Nanobody design against a Methylomonas RNA 2',3'-cyclic phosphodiesterase

Target, the RNA 2',3'-cyclic phosphodiesterase from Methylomonas: MKRLFFALWPDQNTRQQCQQVIQSLPGQGKPVVANNLHVTLVFLGNIDQARQIAITKAANTIDIQPMRLIFNHLNFWKKPAVVCLVAEQVDPAVSNLVAQLSMSARQLGIELDDRPYKPHITLLRKAKSQVNIDFNPIHWQSNSFCLVESCSTTSGVEYRVIERWTMPD

Starting nanobody (numbered straight along the chain, not by an antibody scheme): EVQLVESGGGLVQTGDSLRLSCAASGSTSSIYLMAWFRQAPGKQRELVARVSRSGKTYYADFAKVRFTISRDTAKQTVYLQMSSLRPEDTAVYYCAVVANARFYWGQGTQVTVSS

Computed backbone of the complex, before any changes:
């Protein structure tokens, strides 16, 4: 069993912009390390090898379009105790990908979150309150998506990219 | 919006072949994926096969030997050729497409395979 999710994986420039926003935040909570910054598409939970192979084959049949994201707000979500960058407008390419991945997962008997999809990057964990700072909106175009394993380690959570699907040139 | 019209269902015998058709109309330029699902009485709806805009196909394990999905892009029509049909293939077969960040579903066509 592996704890798996599909994600958009920020490039180095986007990660650096996220880190600059983190550095400007008040000293609260635990900053997310650069290597863990990501946009979750679909969280799959604990998945056996057979379902991992099957979901990978399903993902191989998805045509990839450029996915444009603009992160222009910081939101505090009290229940998970996080501060996130949020994209208020969602490029249909992202929503189409999430819909296809979600249907494939449900076909394999995977129970998914029914809440409306909100693309976001978590910047702080164990956060205490809303943060209001000015920052330049972060613009990013992704041409790929990934299957990622969430590994628990003694120093926290480590994310490992297992598979990547990239738009052909 | 996208509208879907299925045809080709019916009553057949074990070992027969059947071809399902589904024509899409409306805002069809936004269709990213076309698919067939099925639902037997008392069961969950399950994917049979799907085909992407670029022609990539994916089949459920039960379908990959006996069923073939194909797509006519000029007519925005998806087909499911079913061969060597068995009683366990008895179900309502649904056409589905992904467009505009949504799944659109047809009304379904009944396929019944007698012993």
């Amino acid at each position: 069993m592996k704890r798996l999710f599909f994600a958009l994986w920020p490039d180095q420039n986007t990660r650096q912009q996220c880190q600059q926003v983190i550095q400007s935040l008040p000293g609260q909570g635990k900053p997310v390390v650069a290597n863990n910054l990501h946009v979750t598409l679909v969280f799959l939970g604990n998945i056996d090898q057979a379902r991992q192979i099957a979901i990978t084959k399903a993902a191989n049949t998805i045509d990839i379009q450029p996915m444009r994201l603009i992160f222009n707000h910081l939101n505090f979500w009290k229940k998970p105790a996080v501060v996130c960058l949020v994209a208020e407008q969602v490029d249909p390419a992202v929503s189409n990908l999430v819909a296809q991945l979600s249907m494939s997962a449900r076909q394999l008997g995977i129970e998914l979150d029914d809440r409306p999809y909100k693309p976001h990057i978590t910047l702080l964990r164990k956060a205490k309150s809303q943060v209001n700072i000015d920052f330049n909106p972060i613009h990013w175009q992704s041409n790929s998506f990934c299957l990622v394993e969430s590994c628990s380690t003694t120093s926290g959570v480590e994310y490992r990219v297992i598979e990547r699907w990239t738009m052909p040139d | 919006e996208v509208q879907l019209v299925e045809s080709g269902g019916g009553l057949v015998q074990t070992g027969d072949s059947l071809r399902l058709s589904c024509a899409a109309s409306g805002s069809t330029s936004s269709i990213y994926l076309m698919a067939w699902f099925r639902q037997a009485p008392g069961k969950q709806r399950e994917l049979v096969a799907r085909v992407s805009r670029s022609g990539k196909t994916y089949y459920a394990d039960f379908a990959k030997v006996r069923f073939t999905i194909s797509r006519d892009t000029a007519k925005q029509t998806v087909y499911l050729q079913m061969s060597s049909l068995r009683p366990e293939d008895t179900a309502v077969y649904y056409c589905a497409v992904v467009a505009n960040a949504r799944f659109y579903w047809g009304q379904g066509t009944q396929v019944t395979v007698s012993s």

All structures and binding effects here were computed rather than measured, and they may be mistaken.

Mutant 1. Changing A to G at position 101, in CDR3, gave a far better predicted binder. The alanine had rested against target S95 while its backbone hydrogen-bonded to target N96. Glycine gave up the S95 contact and kept the bond. Elsewhere, binder Y32 gained a hydrogen bond to target Q100, and binder R50 came to lie against the same residue. Removing the methyl group may have let the loop settle more comfortably on this helix. The mutant became the current lead.

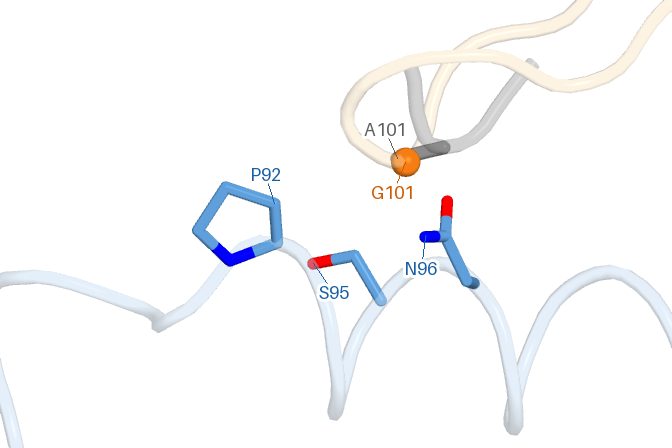
A to G at position 101 beside target P92, S95 and N96, with the old side chain in gray, the new one in orange and target residues in blue. Throughout, dashed lines are the polar contacts of just the one model drawn; the discussion ignores those that don't recur across predictions.

Mutant 2. With Y to P at position 32 (CDR1) and V to I at position 98 (CDR3), computed binding went up. The tyrosine had touched target Q65, N96 and Q100, hydrogen-bonding to Q100 and the backbone of D63, whereas proline touched only N96. Binder R50 also lost its Q100 contact. The valine had only grazed target N96, A99 and M103, but the longer isoleucine sat against N96, A99 and Q100. Better filling of this helix surface could have outweighed the lost bonds, although neither mutation was tested alone. Both were carried forward.

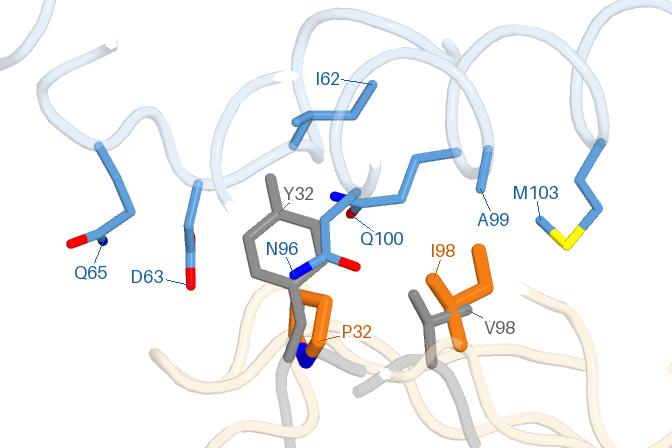
Y to P at position 32 and V to I at position 98, with target D63, Q65, N96, A99, Q100 and M103.

Mutant 3. I to F at position 98 made the nanobody a much poorer predicted binder. No reliable placement on the target emerged, so there were no new contacts to compare. The space that isoleucine occupied against target N96, A99 and Q100 was probably too tight for a rigid aromatic ring. The current lead kept I98.

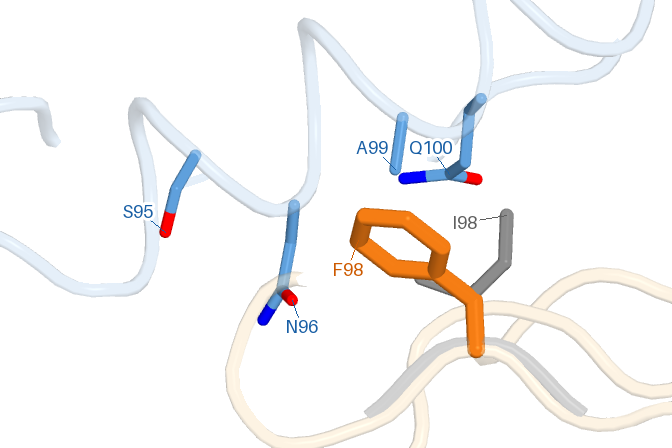
I to F at position 98, laid onto the earlier design's pose, with target S95, N96, A99 and Q100.

Mutant 4. The CDR2 mutations R to Y at position 50 and S to R at position 54 sent computed binding sharply down. R50 had hydrogen-bonded to target T61, S104 and the backbone of A58. Tyrosine kept only the T61 bond, while lying against T61 and M103. At position 54, the backbone bond to target D63 survived, but arginine did not replace the bond from the serine hydroxyl, despite its opposite charge to the aspartate. Binder L33 and F37 also lost touch with target M103, and binder Y58 with T61. The new side chains may have disturbed the fit across this face, but their effects could not be separated. Neither was kept.

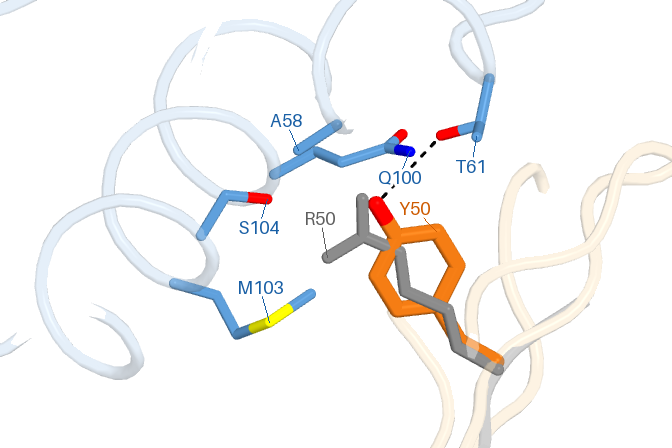
R to Y at position 50, with target A58, T61, Q100, M103 and S104.

Mutant 5. Computed binding held steady after R to K at position 53, in CDR2. Both residues hydrogen-bonded to target D63 through the backbone, which likely explains why exchanging one long positive side chain for another mattered little. The current lead was unchanged.

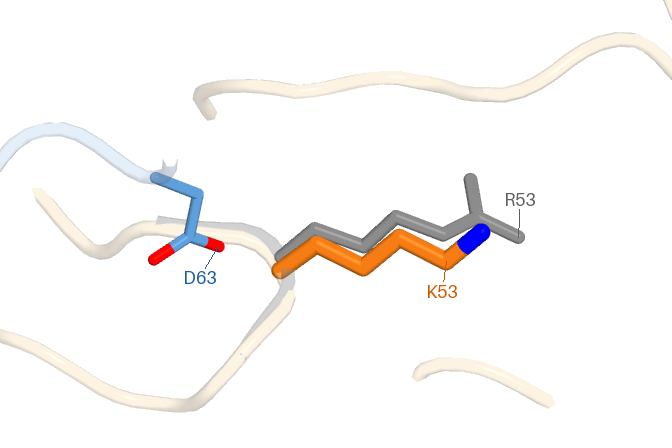
R to K at position 53, with target D63.

Mutant 6. I to H at position 98 and N to D at position 100, both in CDR3, produced a far poorer predicted binder. The complex could not be modelled with confidence. Histidine put a polar ring where isoleucine had fitted against the target helix, and aspartate added a charge at a position that had only brushed target N96. The ring was a plausible cause, given mutant 3, but the aspartate could have contributed. Both were dropped.

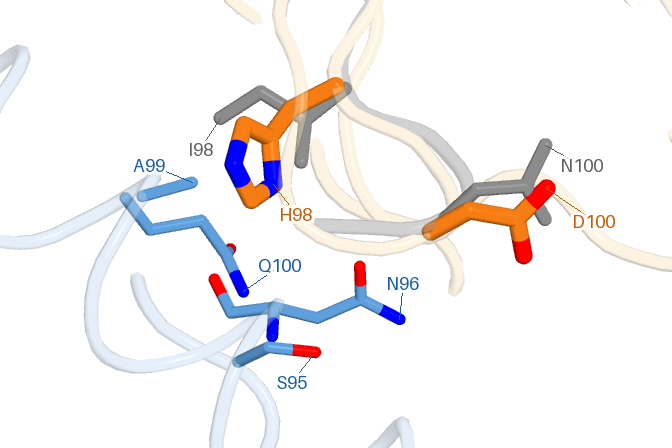
I to H at position 98 and N to D at position 100, laid onto the earlier design's pose, with target S95, N96, A99 and Q100.

Mutant 7. P to E at position 32 left computed binding about where it was. Glutamate kept the contact with target N96 and added a hydrogen bond to Q65, but brought its negative charge close to that of target D63. Binder N100 gained a backbone bond to target N96, while binder L33 lost contact with Q100. These gains and costs may have cancelled. Proline stayed.

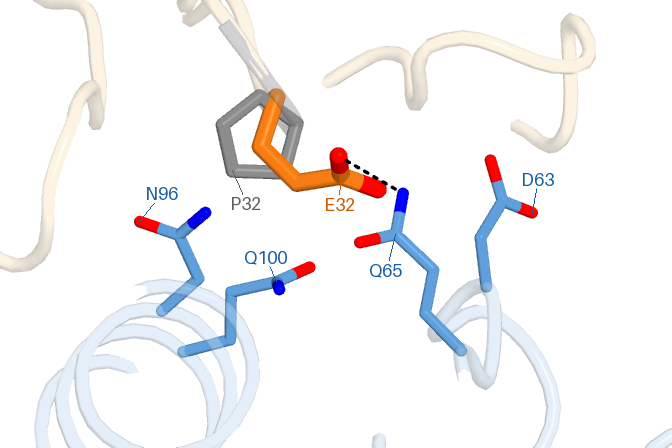
P to E at position 32, with target D63, Q65, N96 and Q100.

Mutant 8. Combining L to Y at position 33 (CDR1), R to H at position 50 (CDR2) and F to L at position 103 (CDR3) gave a comparable predicted binder. Y33 kept the contact with target Q100 but not with M103. H50 merely rested on target T61, without the arginine's hydrogen bonds or its M103 contact. L103 lay against target M103 as phenylalanine had, and binder Y58 gained a contact with target K57. The contacts did not explain why these losses cost so little, but the result suggested that losing R50's bonds was not the whole story in mutant 4. None of the mutations was kept.

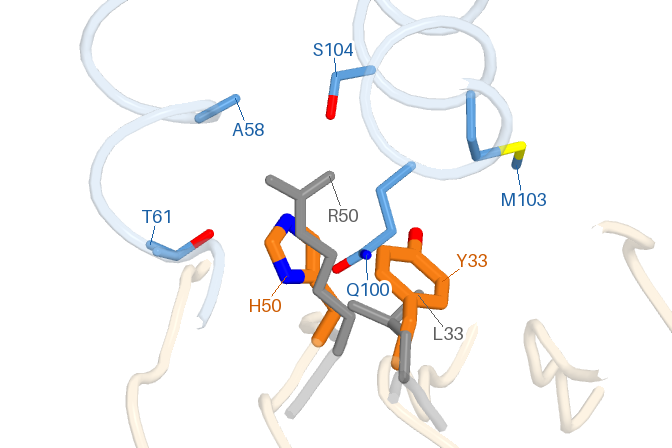
R to H at position 50 and L to Y at position 33, with target A58, T61, Q100, M103 and S104.

Mutant 9. F to E at position 103 raised computed binding. Glutamate still lay against target M103 and also formed a salt bridge with target R106. Binder I98 traded its contact with target N96 for one with M103, binder L33 and R50 lost theirs with M103, and binder Y58 reached target K57. A polar tip probably suited the neighborhood of R106 better than a nonpolar ring, though the repacking may also have helped. This became the current lead.

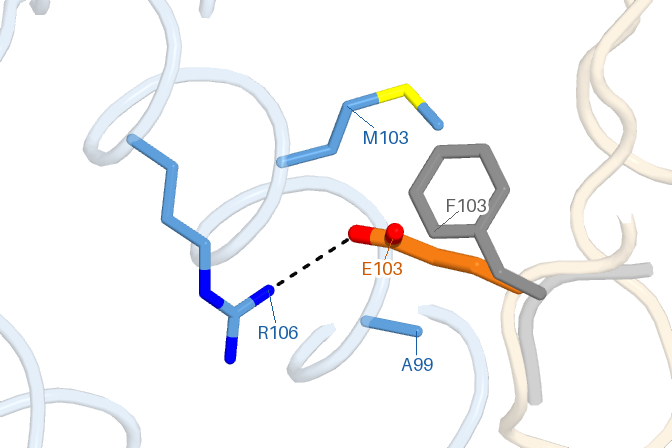
F to E at position 103, with target A99, M103 and R106.

Mutant 10. Under P to N at position 32, L to E at position 33 and G to L at position 101, computed binding fell steeply. No dependable binding arrangement was found. Leucine added bulk beside target N96, where trimming alanine to glycine had helped, so crowding was a reasonable suspect. The charge introduced next to target Q100 at position 33, or the change at position 32, could also have been responsible. The current lead stood.

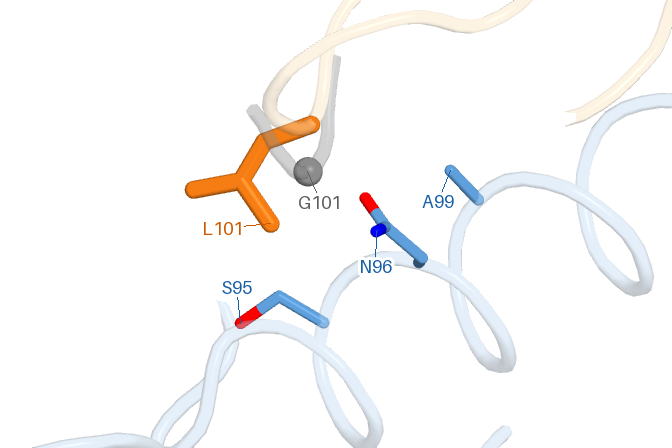
G to L at position 101, with target S95, N96 and A99.

Mutant 11. A much poorer predicted binder came from L to I at position 33, I to H at position 98 and A to V at position 99. Its position on the target was too uncertain to read contacts from. Histidine again displaced the isoleucine, which by now sat against target A99, Q100 and M103. The other mutations added branching near the backbone, at position 33 beside target Q100 and at position 99 near target N96. The repeat strengthened the suspicion of a ring at position 98, without isolating histidine. All were discarded.

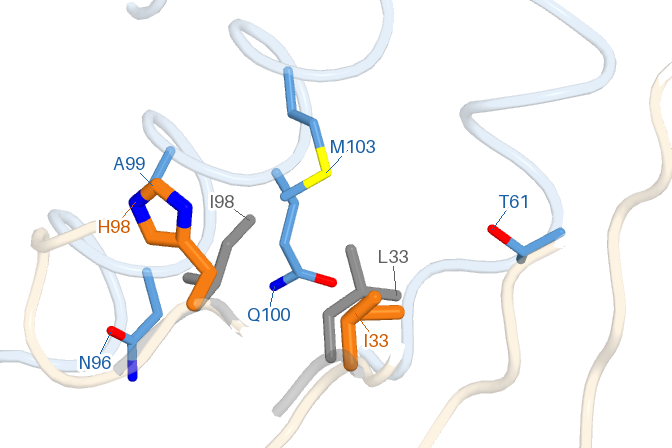
I to H at position 98 and L to I at position 33, with target T61, N96, A99, Q100 and M103.

Mutant 12. R to K at position 102, in CDR3, made no appreciable difference to computed binding. Either side chain only skimmed target A99, so there was apparently little to gain or lose. The mutation was not adopted here.

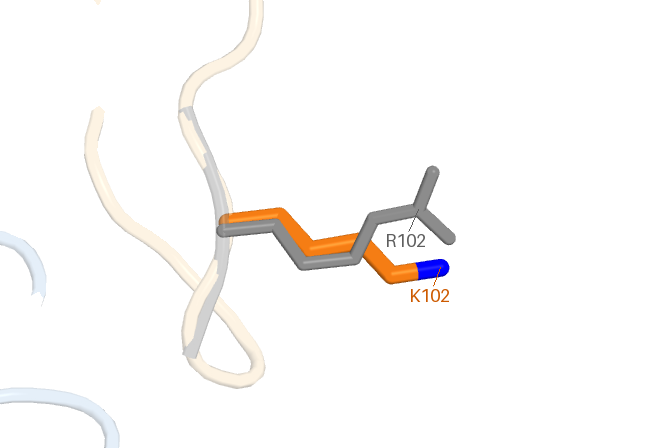
R to K at position 102, with no target residue close enough to be drawn.

Mutant 13. Together, R to K at position 53, Y to L at position 58 (CDR2) and R to K at position 102 made a better predicted binder. K53 kept the backbone bond to target D63, and K102 remained at the fringe. L58 retained the tyrosine's contacts with target K57 and A58 but not with T61. Each lysine had been neutral alone, which pointed toward the leucine, perhaps as a more compact fit against this helix. It was not tested separately, however, and no new contact accounted for the gain. All three entered the current lead.

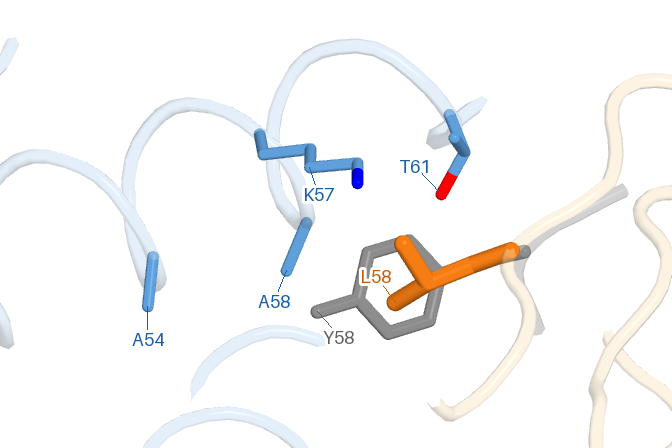
Y to L at position 58, with target A54, K57, A58 and T61.

Mutant 14. After K to H at position 56, in CDR2, computed binding was essentially unchanged. Histidine lay against target T61 as lysine had, and replaced the salt bridge to target D63 with a hydrogen bond. A polar partner for D63 seemed sufficient here, even without a full charge. K56 was retained.

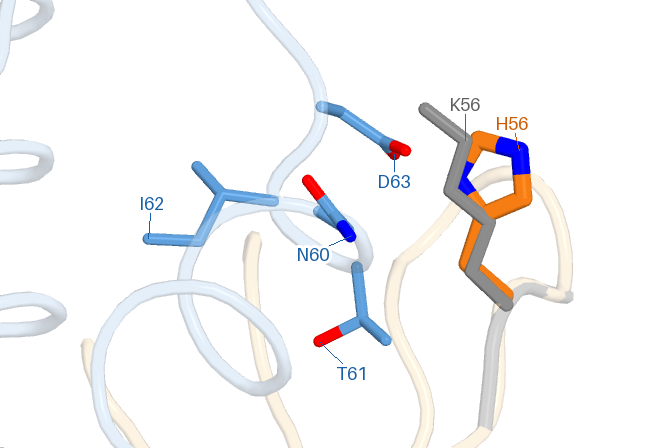
K to H at position 56, with target N60, T61, I62 and D63.

Mutant 15. E to Q at position 103 yielded an equivalent predicted binder. Glutamine kept the contact with target M103 and lost the salt bridge to R106, while binder L33 regained contact with M103. The gain in mutant 9 may therefore have owed more to shape and polarity than to charge. E103 stayed.

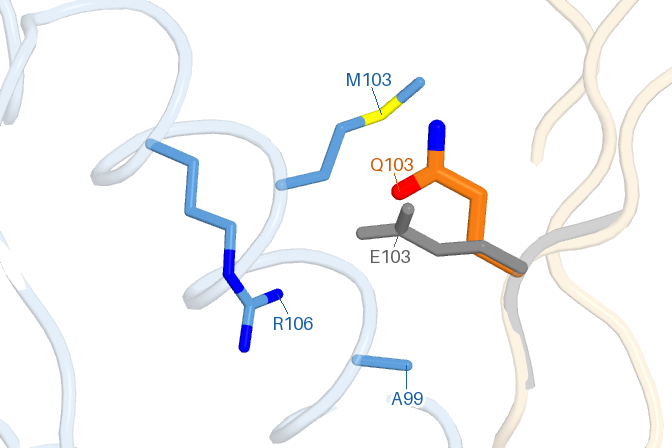
E to Q at position 103, with target A99, M103 and R106.

The best design was mutant 13, a far better predicted binder than the start, with a confidently modelled interface. It carried P32, K53, L58, I98, G101, K102 and E103.

Final nanobody: EVQLVESGGGLVQTGDSLRLSCAASGSTSSIPLMAWFRQAPGKQRELVARVSKSGKTLYADFAKVRFTISRDTAKQTVYLQMSSLRPEDTAVYYCAVIANGKEYWGQGTQVTVSS

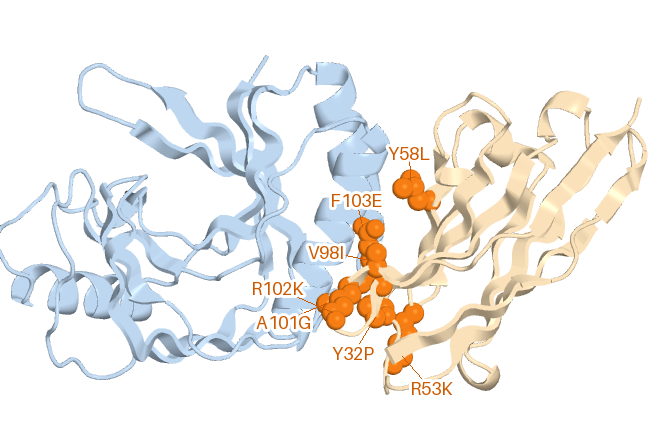
The whole final complex, with the target in pale blue, the binder in pale orange and the side chains that differ from the start as orange spheres.

Along the target helix bearing N96 to Q107, the predictions favor a close fit from CDR3. That means glycine at binder position 101, backbone hydrogen bonds from positions 100 and 101 to target N96, and an aliphatic side chain such as isoleucine at 98, against target A99, Q100 and M103. Position 103 suits glutamate or glutamine lying along target M103, with the R106 salt bridge optional. Binder P32, L33, F37 and L47 complete the packing on this helix.

Around the target's D63 loop and the preceding helix, the predictions favor hydrogen bonds to D63 from binder S52, S54 and the backbone of 53, lysine or histidine at 56, and probably leucine at 58 against target K57 and A58. Binder R50 bonds to target A58, T61 and S104, although histidine was tolerated there alongside other mutations. The clearest thing to avoid is a ring at position 98. Bulk at 101, and tyrosine at 50 paired with arginine at 54, also look unfavorable, on evidence from combined mutations only.